# Substitutions in a minibinder against a fungal peptidylprolyl isomerase

Target, a fungal peptidylprolyl isomerase: MAVTKKIIKQGNGSDKPKQGDNVAMEYTGWFYDESKPEGKVGRRFDSSVPRGKLFEVAIGTGKVIKGWDEGIVSTDGGMSLGEKASLIITPGFPPIIPANQPLIFDVELKKINNKSA

Starting binder: DEEESEEEELRRFFAKLIIPGKIKKKLRKLIEKAKNEEDYKKLKKYLKKLLKEKEGYELSEEEIEKRAEKYVKVIKKLKEKANQ

Predicted starting complex, target first:
């Protein structure tokens, strides 16, 4: 399963998370269809934004779906602090979410360990 | 029409759940291995737990039970279609 990353906003370029770092991010997720505006189908299925608190996790450790671990740590050299990107991932959960149904997440990396954007 | 709406509701709920890898693995196992009524009772119990966690205190116990029953019914139907 491949993850596609499209940068929305550049980060600082220098501070990048390593496997095991605690990261804090904002995210919003939609079903993806390339024929839709920005590929986003209808209303989001989830978002951290209305909860008013960042999503925190030890990245690169299998605590989130693989496309997030890879998209944040590895894809195109990894995200940097302050970067916002769309991650297009086909995680699959047959038969509920078909194997060929992509999801798109807008993710903004707000903190790496105790360093903030 | 009504079935499509229930499938969309389930699909959106599951999309919300899949970010944590631990929940995804447990759900996959429960769904793939479910064959008899006891298996589906275990699945329903876990879905009720997830509904409580993700929907907070906004849903009554009665509403959680109703949704979990609906989701099991839809999952059974989707598994049957996938085997055809």
């Amino acid at each position: 399963m491949a993850v596609t990353k499209k940068i929305i906003k550049q980060g600082n370029g220098s501070d990048k998370p390593k496997q095991g770092d605690n990261v804090a991010m904002e995210y919003t997720g939609w079903f993806y269809d390339e024929s839709k505006p920005e590929g986003k189908v209808g209303r989001r299925f989830d978002s951290s934004v209305p909860r008013g608190k960042l999503f925190e996790v030890a990245i690169g450790t299998g605590k989130v779906i693989k496309g997030w671990d890879e998209g944040i740590v590895s894809t195109d050299g990894g995200m940097s602090l302050g970067e916002k990107a769309s991650l297009i991932i086909t995680p699959g959960f047959p038969p509920i979410i078909p194997a060929n149904q992509p999801l798109i997440f807008d993710v903004e990396l707000k903190k790496i360990n105790n360093k903030s954007a | 029409d009504e079935e499509e709406s229930e499938e969309e509701e389930l699909r959106r709920f599951f999309a919300k759940l899949i970010i944590p890898g631990k929940i995804k693995k447990k759900l996959r196992k429960l769904i793939e291995k479910a064959k008899n009524e006891e298996d589906y009772k275990k699945l329903k119990k876990y879905l009720k737990k997830l509904l409580k966690e993700k929907e907070g205190y906004e849903l009554s116990e009665e509403e959680i039970e109703k949704r979990a029953e609906k989701y099991v019914k839809v999952i059974k139907k989707l598994k049957e279609k996938a085997n055809q």

None of these binders was made or assayed, so every structure and binding effect here is a prediction.

## Round 1: A15I/K79N

Binder A15, in helix 1, rested against target F31 and F45, while K79, in helix 4, only grazed target P95. The variant was predicted to bind less well than the parent sequence, here the starting design, which was retained. I15 reached further, to target I97 and L103, but binder R12 lost its hold on target R43. The extra bulk may have shifted helix 1.

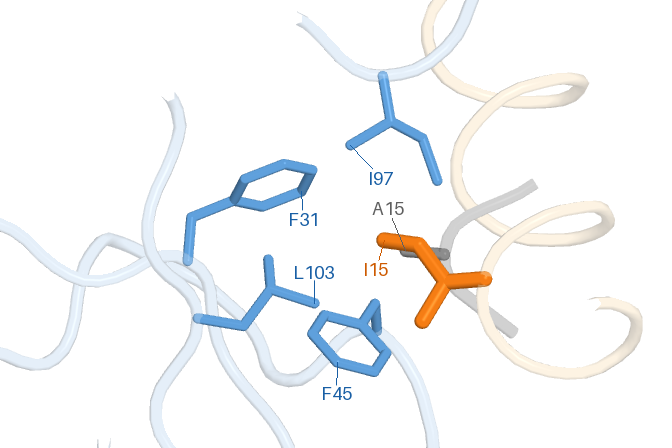
A15I beside target F31, F45, I97 and L103, with the old side chain gray, the new one orange and target residues blue. Only one of the repeated predictions is pictured each time, with dashes for its possible hydrogen bonds; the text goes by what most predictions agree on, which may be fewer bonds.

## Round 2: L27P/I75E

Binder L27, in helix 2, touched target F93, and I75, in helix 4, touched target I96. The pair was computed to be strongly unfavorable. P27 made no lasting contact, and binder I19 lost its backbone hydrogen bond to target I65. Proline probably distorted the helix, while E75 put a charge against hydrophobic target I96.

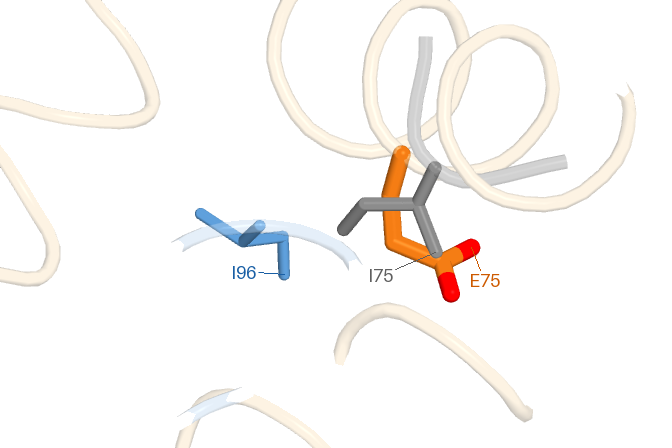
I75E next to target I96.

## Round 3: A15D/I19V

Binder A15 was changed along with I19, a loop residue nestled among target Y27, V64, W68 and F105. Predicted binding dropped sharply. No reliable binding mode emerged, so any explanation is tentative: aspartate would suit the rings of target F31 and F45 poorly, and valine might underfill the pocket.

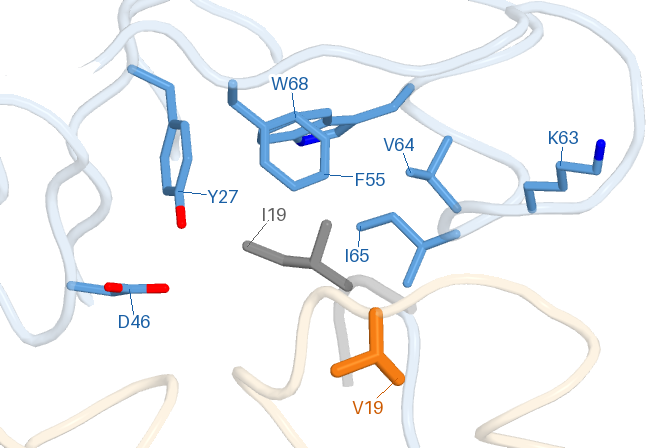
I19V with target Y27, D46, F55, K63, V64, I65 and W68.

## Round 4: R12K/K16R

In helix 1, binder R12 lay against target R43 and F45 and hydrogen-bonded to the backbone of R43 and R44; binder K16 touched target D46. These substitutions weakened the modelled interaction. R16 gained a hydrogen bond to the target F45 backbone, but K12 kept only its F45 contact. Conserving charge apparently did not replace the bonds made by the arginine.

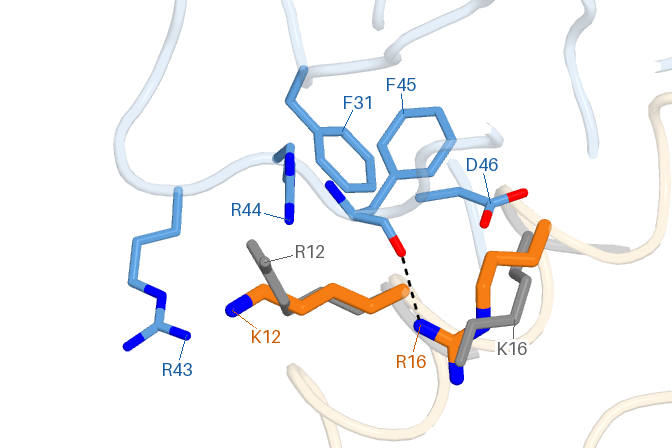
R12K/K16R with target F31, R43, R44, F45 and D46.

## Round 5: K16W/K24E

Binder K16 sat by target D46, and K24, in helix 2, touched target F93 and hydrogen-bonded to the P91 backbone. The variant was predicted to be on par with the parent sequence and was not adopted. Both new side chains kept their neighbors, though E24 lost the hydrogen bond. Binder R28 formed one to the target G92 backbone, perhaps compensating.

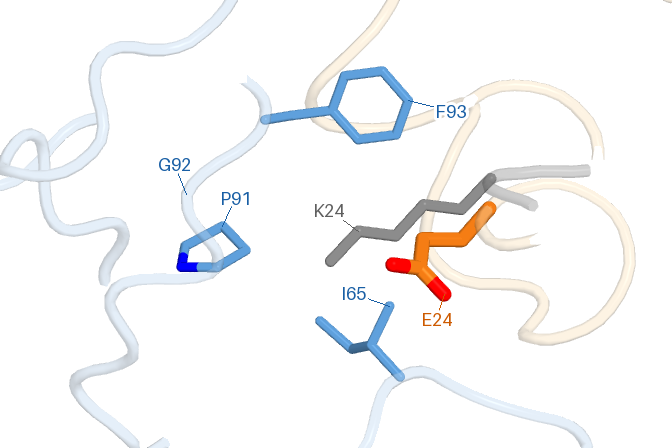
K24E near target I65, P91, G92 and F93.

## Round 6: F14L/L27R

Binder F14, in helix 1, spanned target F93, I96 and I97, and L27 also met F93. The computed effect was very unfavorable. L14 reached only target I96, and R27 had no stable partner. Uncovering target F93 from two sides was a plausible cause, though the substitutions could not be judged separately.

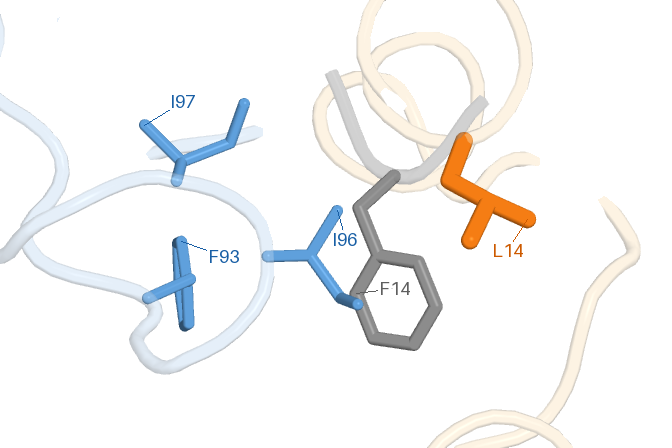
F14L with target F93, I96 and I97.

## Round 7: R11N

Binder R11, in helix 1, leaned on target F31. With asparagine there, predicted binding fell steeply. The binder could no longer be placed with confidence, but a short polar side chain probably could not cover the ring as the aliphatic stem of arginine had.

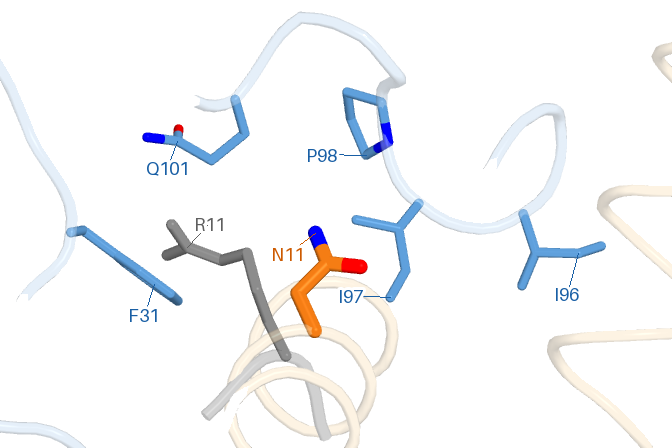
R11N with target F31, I96, I97, P98 and Q101.

## Round 8: L10K/K16Y/L78Y

Binder L10, in helix 1, and L78, in helix 4, both touched target I96, with L78 also meeting P95; binder K16 adjoined target D46. Together the substitutions greatly weakened the predicted interaction and left the orientation uncertain. Since position 16 had accepted tryptophan, I suspected the added charge and bulk around target I96.

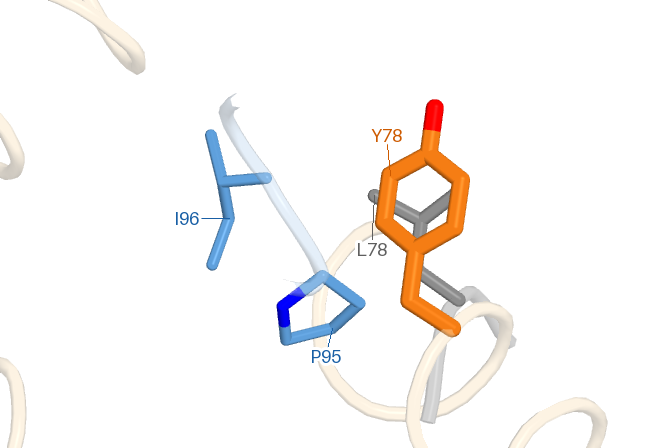
L78Y by target P95 and I96, with the variant overlaid on the earlier design's pose.

## Round 9: I18P

Binder I18, at the end of helix 1, contacted target P91 and F93. The proline variant was expected to be a far poorer binder than the parent sequence. It gave no trustworthy complex. Proline lacks an amide hydrogen and restricts the backbone, so it may have disturbed the turn presenting binder I19.

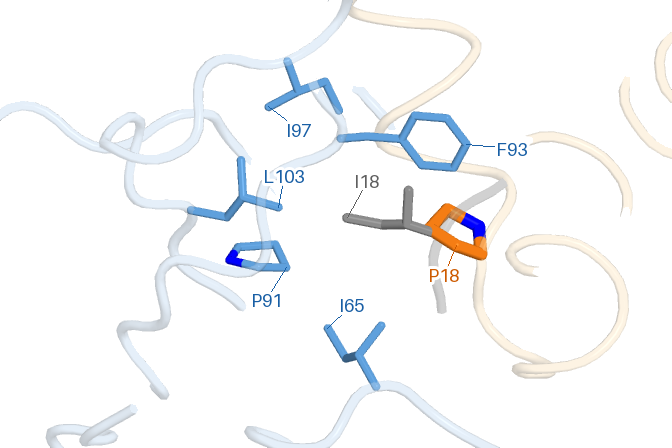
I18P with target I65, P91, F93, I97 and L103.

## Round 10: A15V/I19Y

Binder A15 faced target F31 and F45, and I19 occupied the pocket by target W68. Changing both was computed to be unfavorable. V15 added target I97 and L103. Y19 also reached those residues, but left target Y27, V64 and W68, and the backbone hydrogen bonds from binder 19 to target I65 and binder G21 to target K63 disappeared. The larger residues seemed to have unseated the loop.

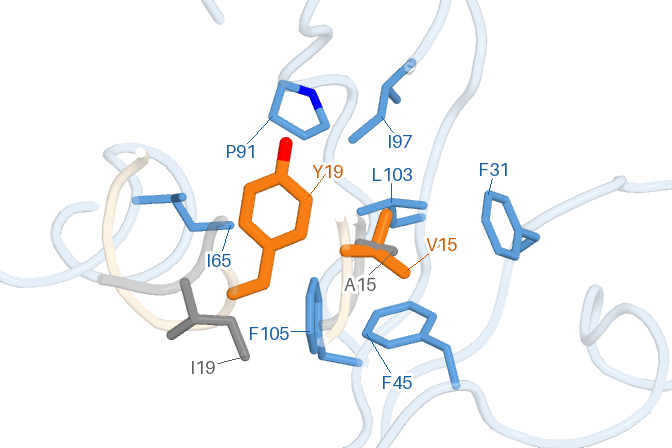
I19Y/A15V with target F31, F45, I65, P91, I97, L103 and F105.

## Round 11: R11M

Binder R11 had target F31 as its only partner. With methionine, predicted binding rose, and this variant became the parent sequence. M11 kept target F31 and added I97, while binder R12 also reached F31. A long, flexible, uncharged side chain probably suited this hydrophobic patch better than either arginine or asparagine.

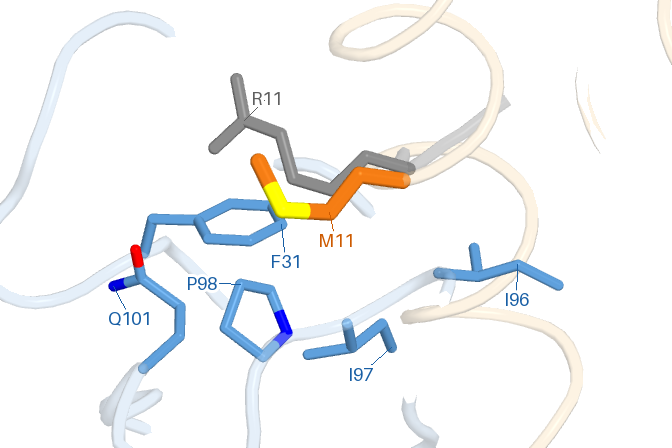
R11M with target F31, I96, I97, P98 and Q101.

## Round 12: I19E/L27Q

Binder I19 now sat against target W68 and F105, and L27 still touched target F93. These substitutions severely weakened the modelled interaction. E19 stayed among the aromatics but brought its negative charge near target D46, and the backbone bonds to target I65 and K63 were lost. Q27 had no persistent contact. Both sites appeared ill-suited to polar replacements.

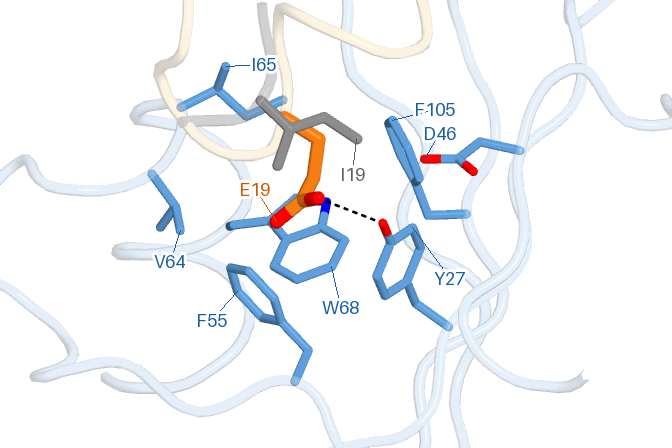
I19E with target Y27, D46, F55, V64, I65, W68 and F105.

## Round 13: R12V/L78V

Binder R12 touched target F31, R43 and F45 and bonded to the adjacent backbone; L78 covered target P95 and I96. The variant was predicted to bind much less well than the parent sequence. V12 kept the packing without the hydrogen bonds, and a salt bridge from binder E4 to target R43 broke. Neither V78 nor binder I75 reached target I96. Valine's shortness and modest helix propensity may both have mattered.

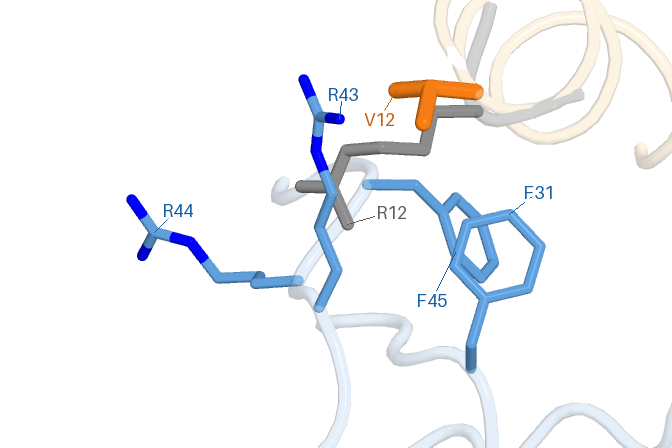
R12V with target F31, R43, R44 and F45.

## Round 14: K16I/I31P

Binder K16 lay along target F45 and D46, and I31, in helix 2, met target F93. The combination was computed to be highly unfavorable, with no dependable placement of the binder. A proline disrupting helix 2 was the likelier culprit, although isoleucine was not tried alone.

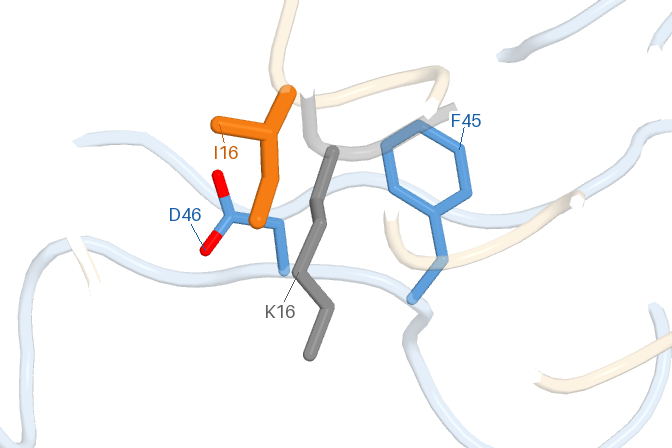
K16I beside target F45 and D46.

## Round 15: R12T/L78K

Binder R12, bonded to the backbone of target R43 and R44, was again changed with L78, which covered target P95 and I96. Predicted binding dropped markedly. T12 retained only target F45, and binder I18 slipped off target F93 and I97. K78 kept both neighbors, but probably paid for placing a charge beside them.

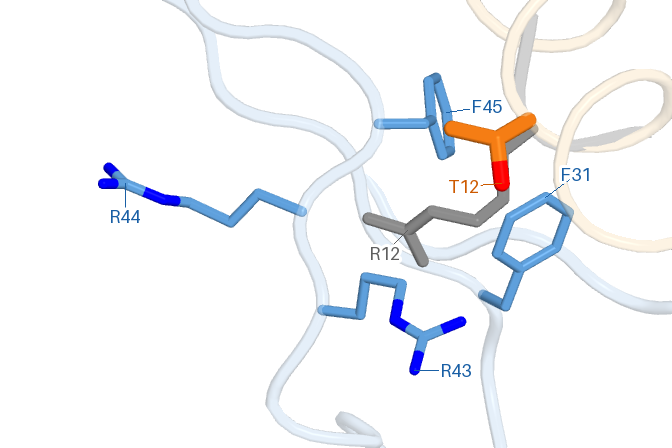
R12T with target F31, R43, R44 and F45.

## Round 16: R12L/G21L/R28E

Besides binder R12 at target R43, this round altered two helix 2 residues: G21, backbone-bonded to target K63, and R28, which touched target F93. The modelled interaction was essentially unchanged, and the parent sequence stayed. L12 kept target F31 and F45 but lost the hydrogen bonds, and E28 still met F93. L21 preserved its backbone bond and added target V64 and I65, possibly offsetting the loss. Arginine at 12 was therefore not indispensable.

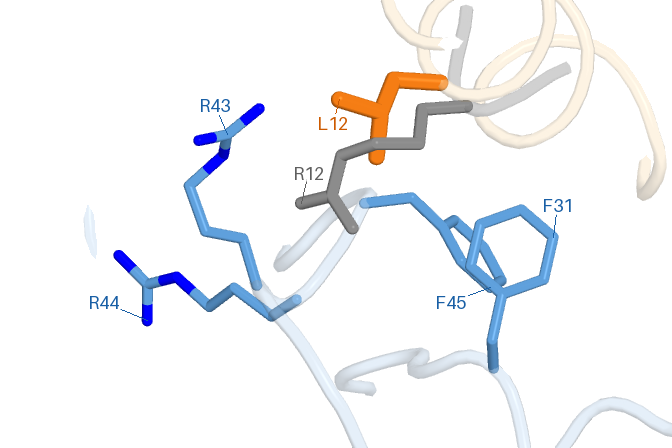
R12L with target F31, R43, R44 and F45.

## Round 17: F14V/G21R/E65K

Binder F14 spanned target F93, I96 and I97, G21 offered only its backbone to target K63, and E65, in helix 4, had no regular target contact. The variant was predicted to bind better and became the parent sequence. V14 kept all of phenylalanine's partners, so a ring was unnecessary. R21 retained the backbone bond and lay along target G62, K63 and V64, while K65 stayed off the interface. The added surface at 21 may have helped, but no substitution was isolated.

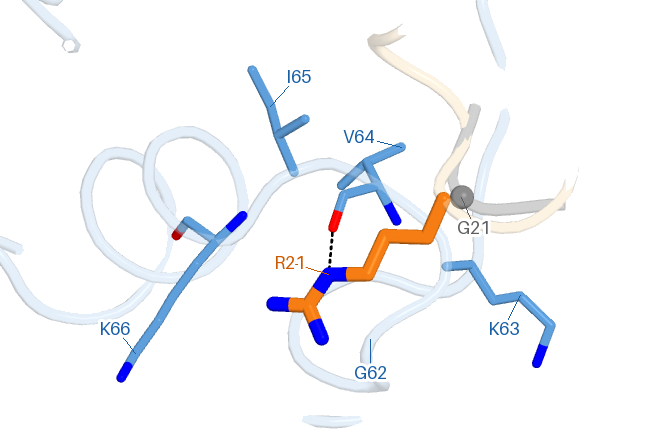
G21R with target G62, K63, V64, I65 and K66.

## Round 18: I18R/I75M

Binder I18 touched target P91 and F93, and I75 touched target I96. The computed effect was strongly unfavorable, and the binding mode became unclear. Methionine preserved hydrophobicity, so a long, charged arginine in the nonpolar site at 18 seemed the more probable cause.

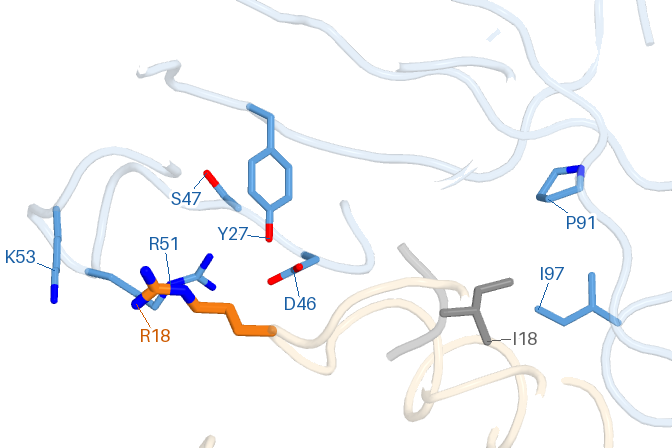
I18R with target Y27, D46, S47, R51, K53, P91 and I97, the variant overlaid on the earlier design's pose.

## Round 19: K16S/E32D

Binder K16 contacted target F45 and D46, whereas E32, in helix 2, had no consistent partner. Predicted binding rose, and both substitutions were kept. S16 held the same neighbors, and D32 remained uninvolved. Binder K54 formed a salt bridge with target D46, and binder R28 bonded to the target P94 backbone. Serine may have made room for K54, but that bridge had also appeared in round 6 with K16 present, so the contacts did not settle the cause.

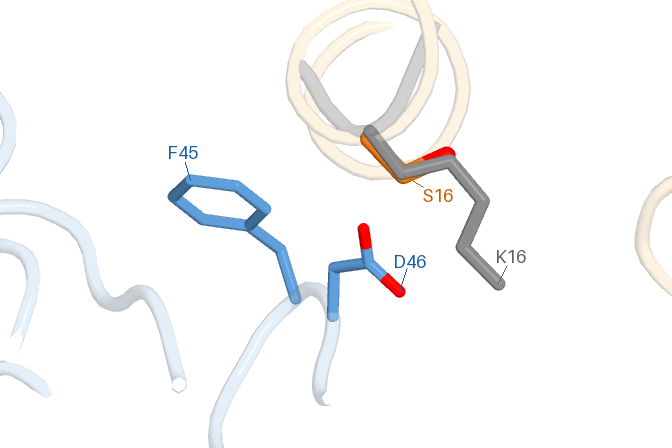
K16S beside target F45 and D46.

## The best design

The round 19 variant, carrying R11M/F14V/K16S/G21R/E32D/E65K, was the best overall, with a confidently modelled interface and far better predicted binding than the start.

Final binder: DEEESEEEELMRFVASLIIPRKIKKKLRKLIDKAKNEEDYKKLKKYLKKLLKEKEGYELSEEEIKKRAEKYVKVIKKLKEKANQ

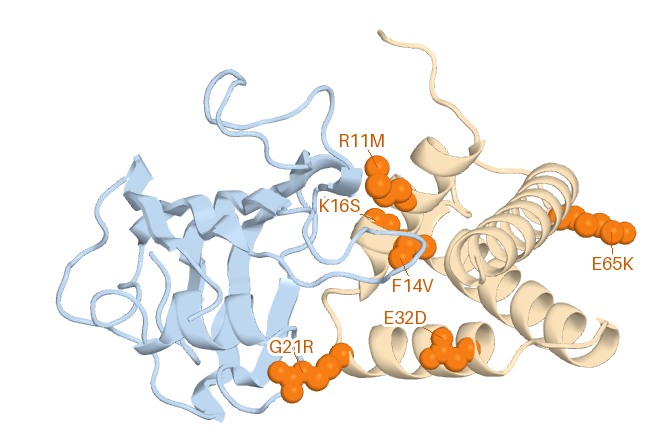
The final complex, with the target pale blue, the binder pale orange and side chains that differ from the start as orange spheres.

## What this target wants

The predictions favored a largely hydrophobic interface, anchored by binder I19 in the pocket of target V64, W68 and F105, with backbone bonds from binder 19 and 21 to target I65 and K63. Position 21 accepted a long side chain along that stretch.

Against target F31 and F45, they favored methionine at binder 11, the one gain traced to a single substitution, and a small alanine at 15. Arginine at 12 supplied backbone hydrogen bonds, though leucine was tolerated in combination. Position 16 was more permissive, with serine in the best design.

The target loop from P91 to I97 was best covered by nonpolar residues: binder V14, I18, L27 and I31 around target F93, and binder L10, I75 and L78 around target I96.

The predictions disfavored prolines in the binder's helices, a short polar residue at 11, larger residues at 15, any tested replacement of I19, and charges at 10, 18, 27, 75 or 78. Most of those warnings came from combined substitutions, so the blame for each remains an inference.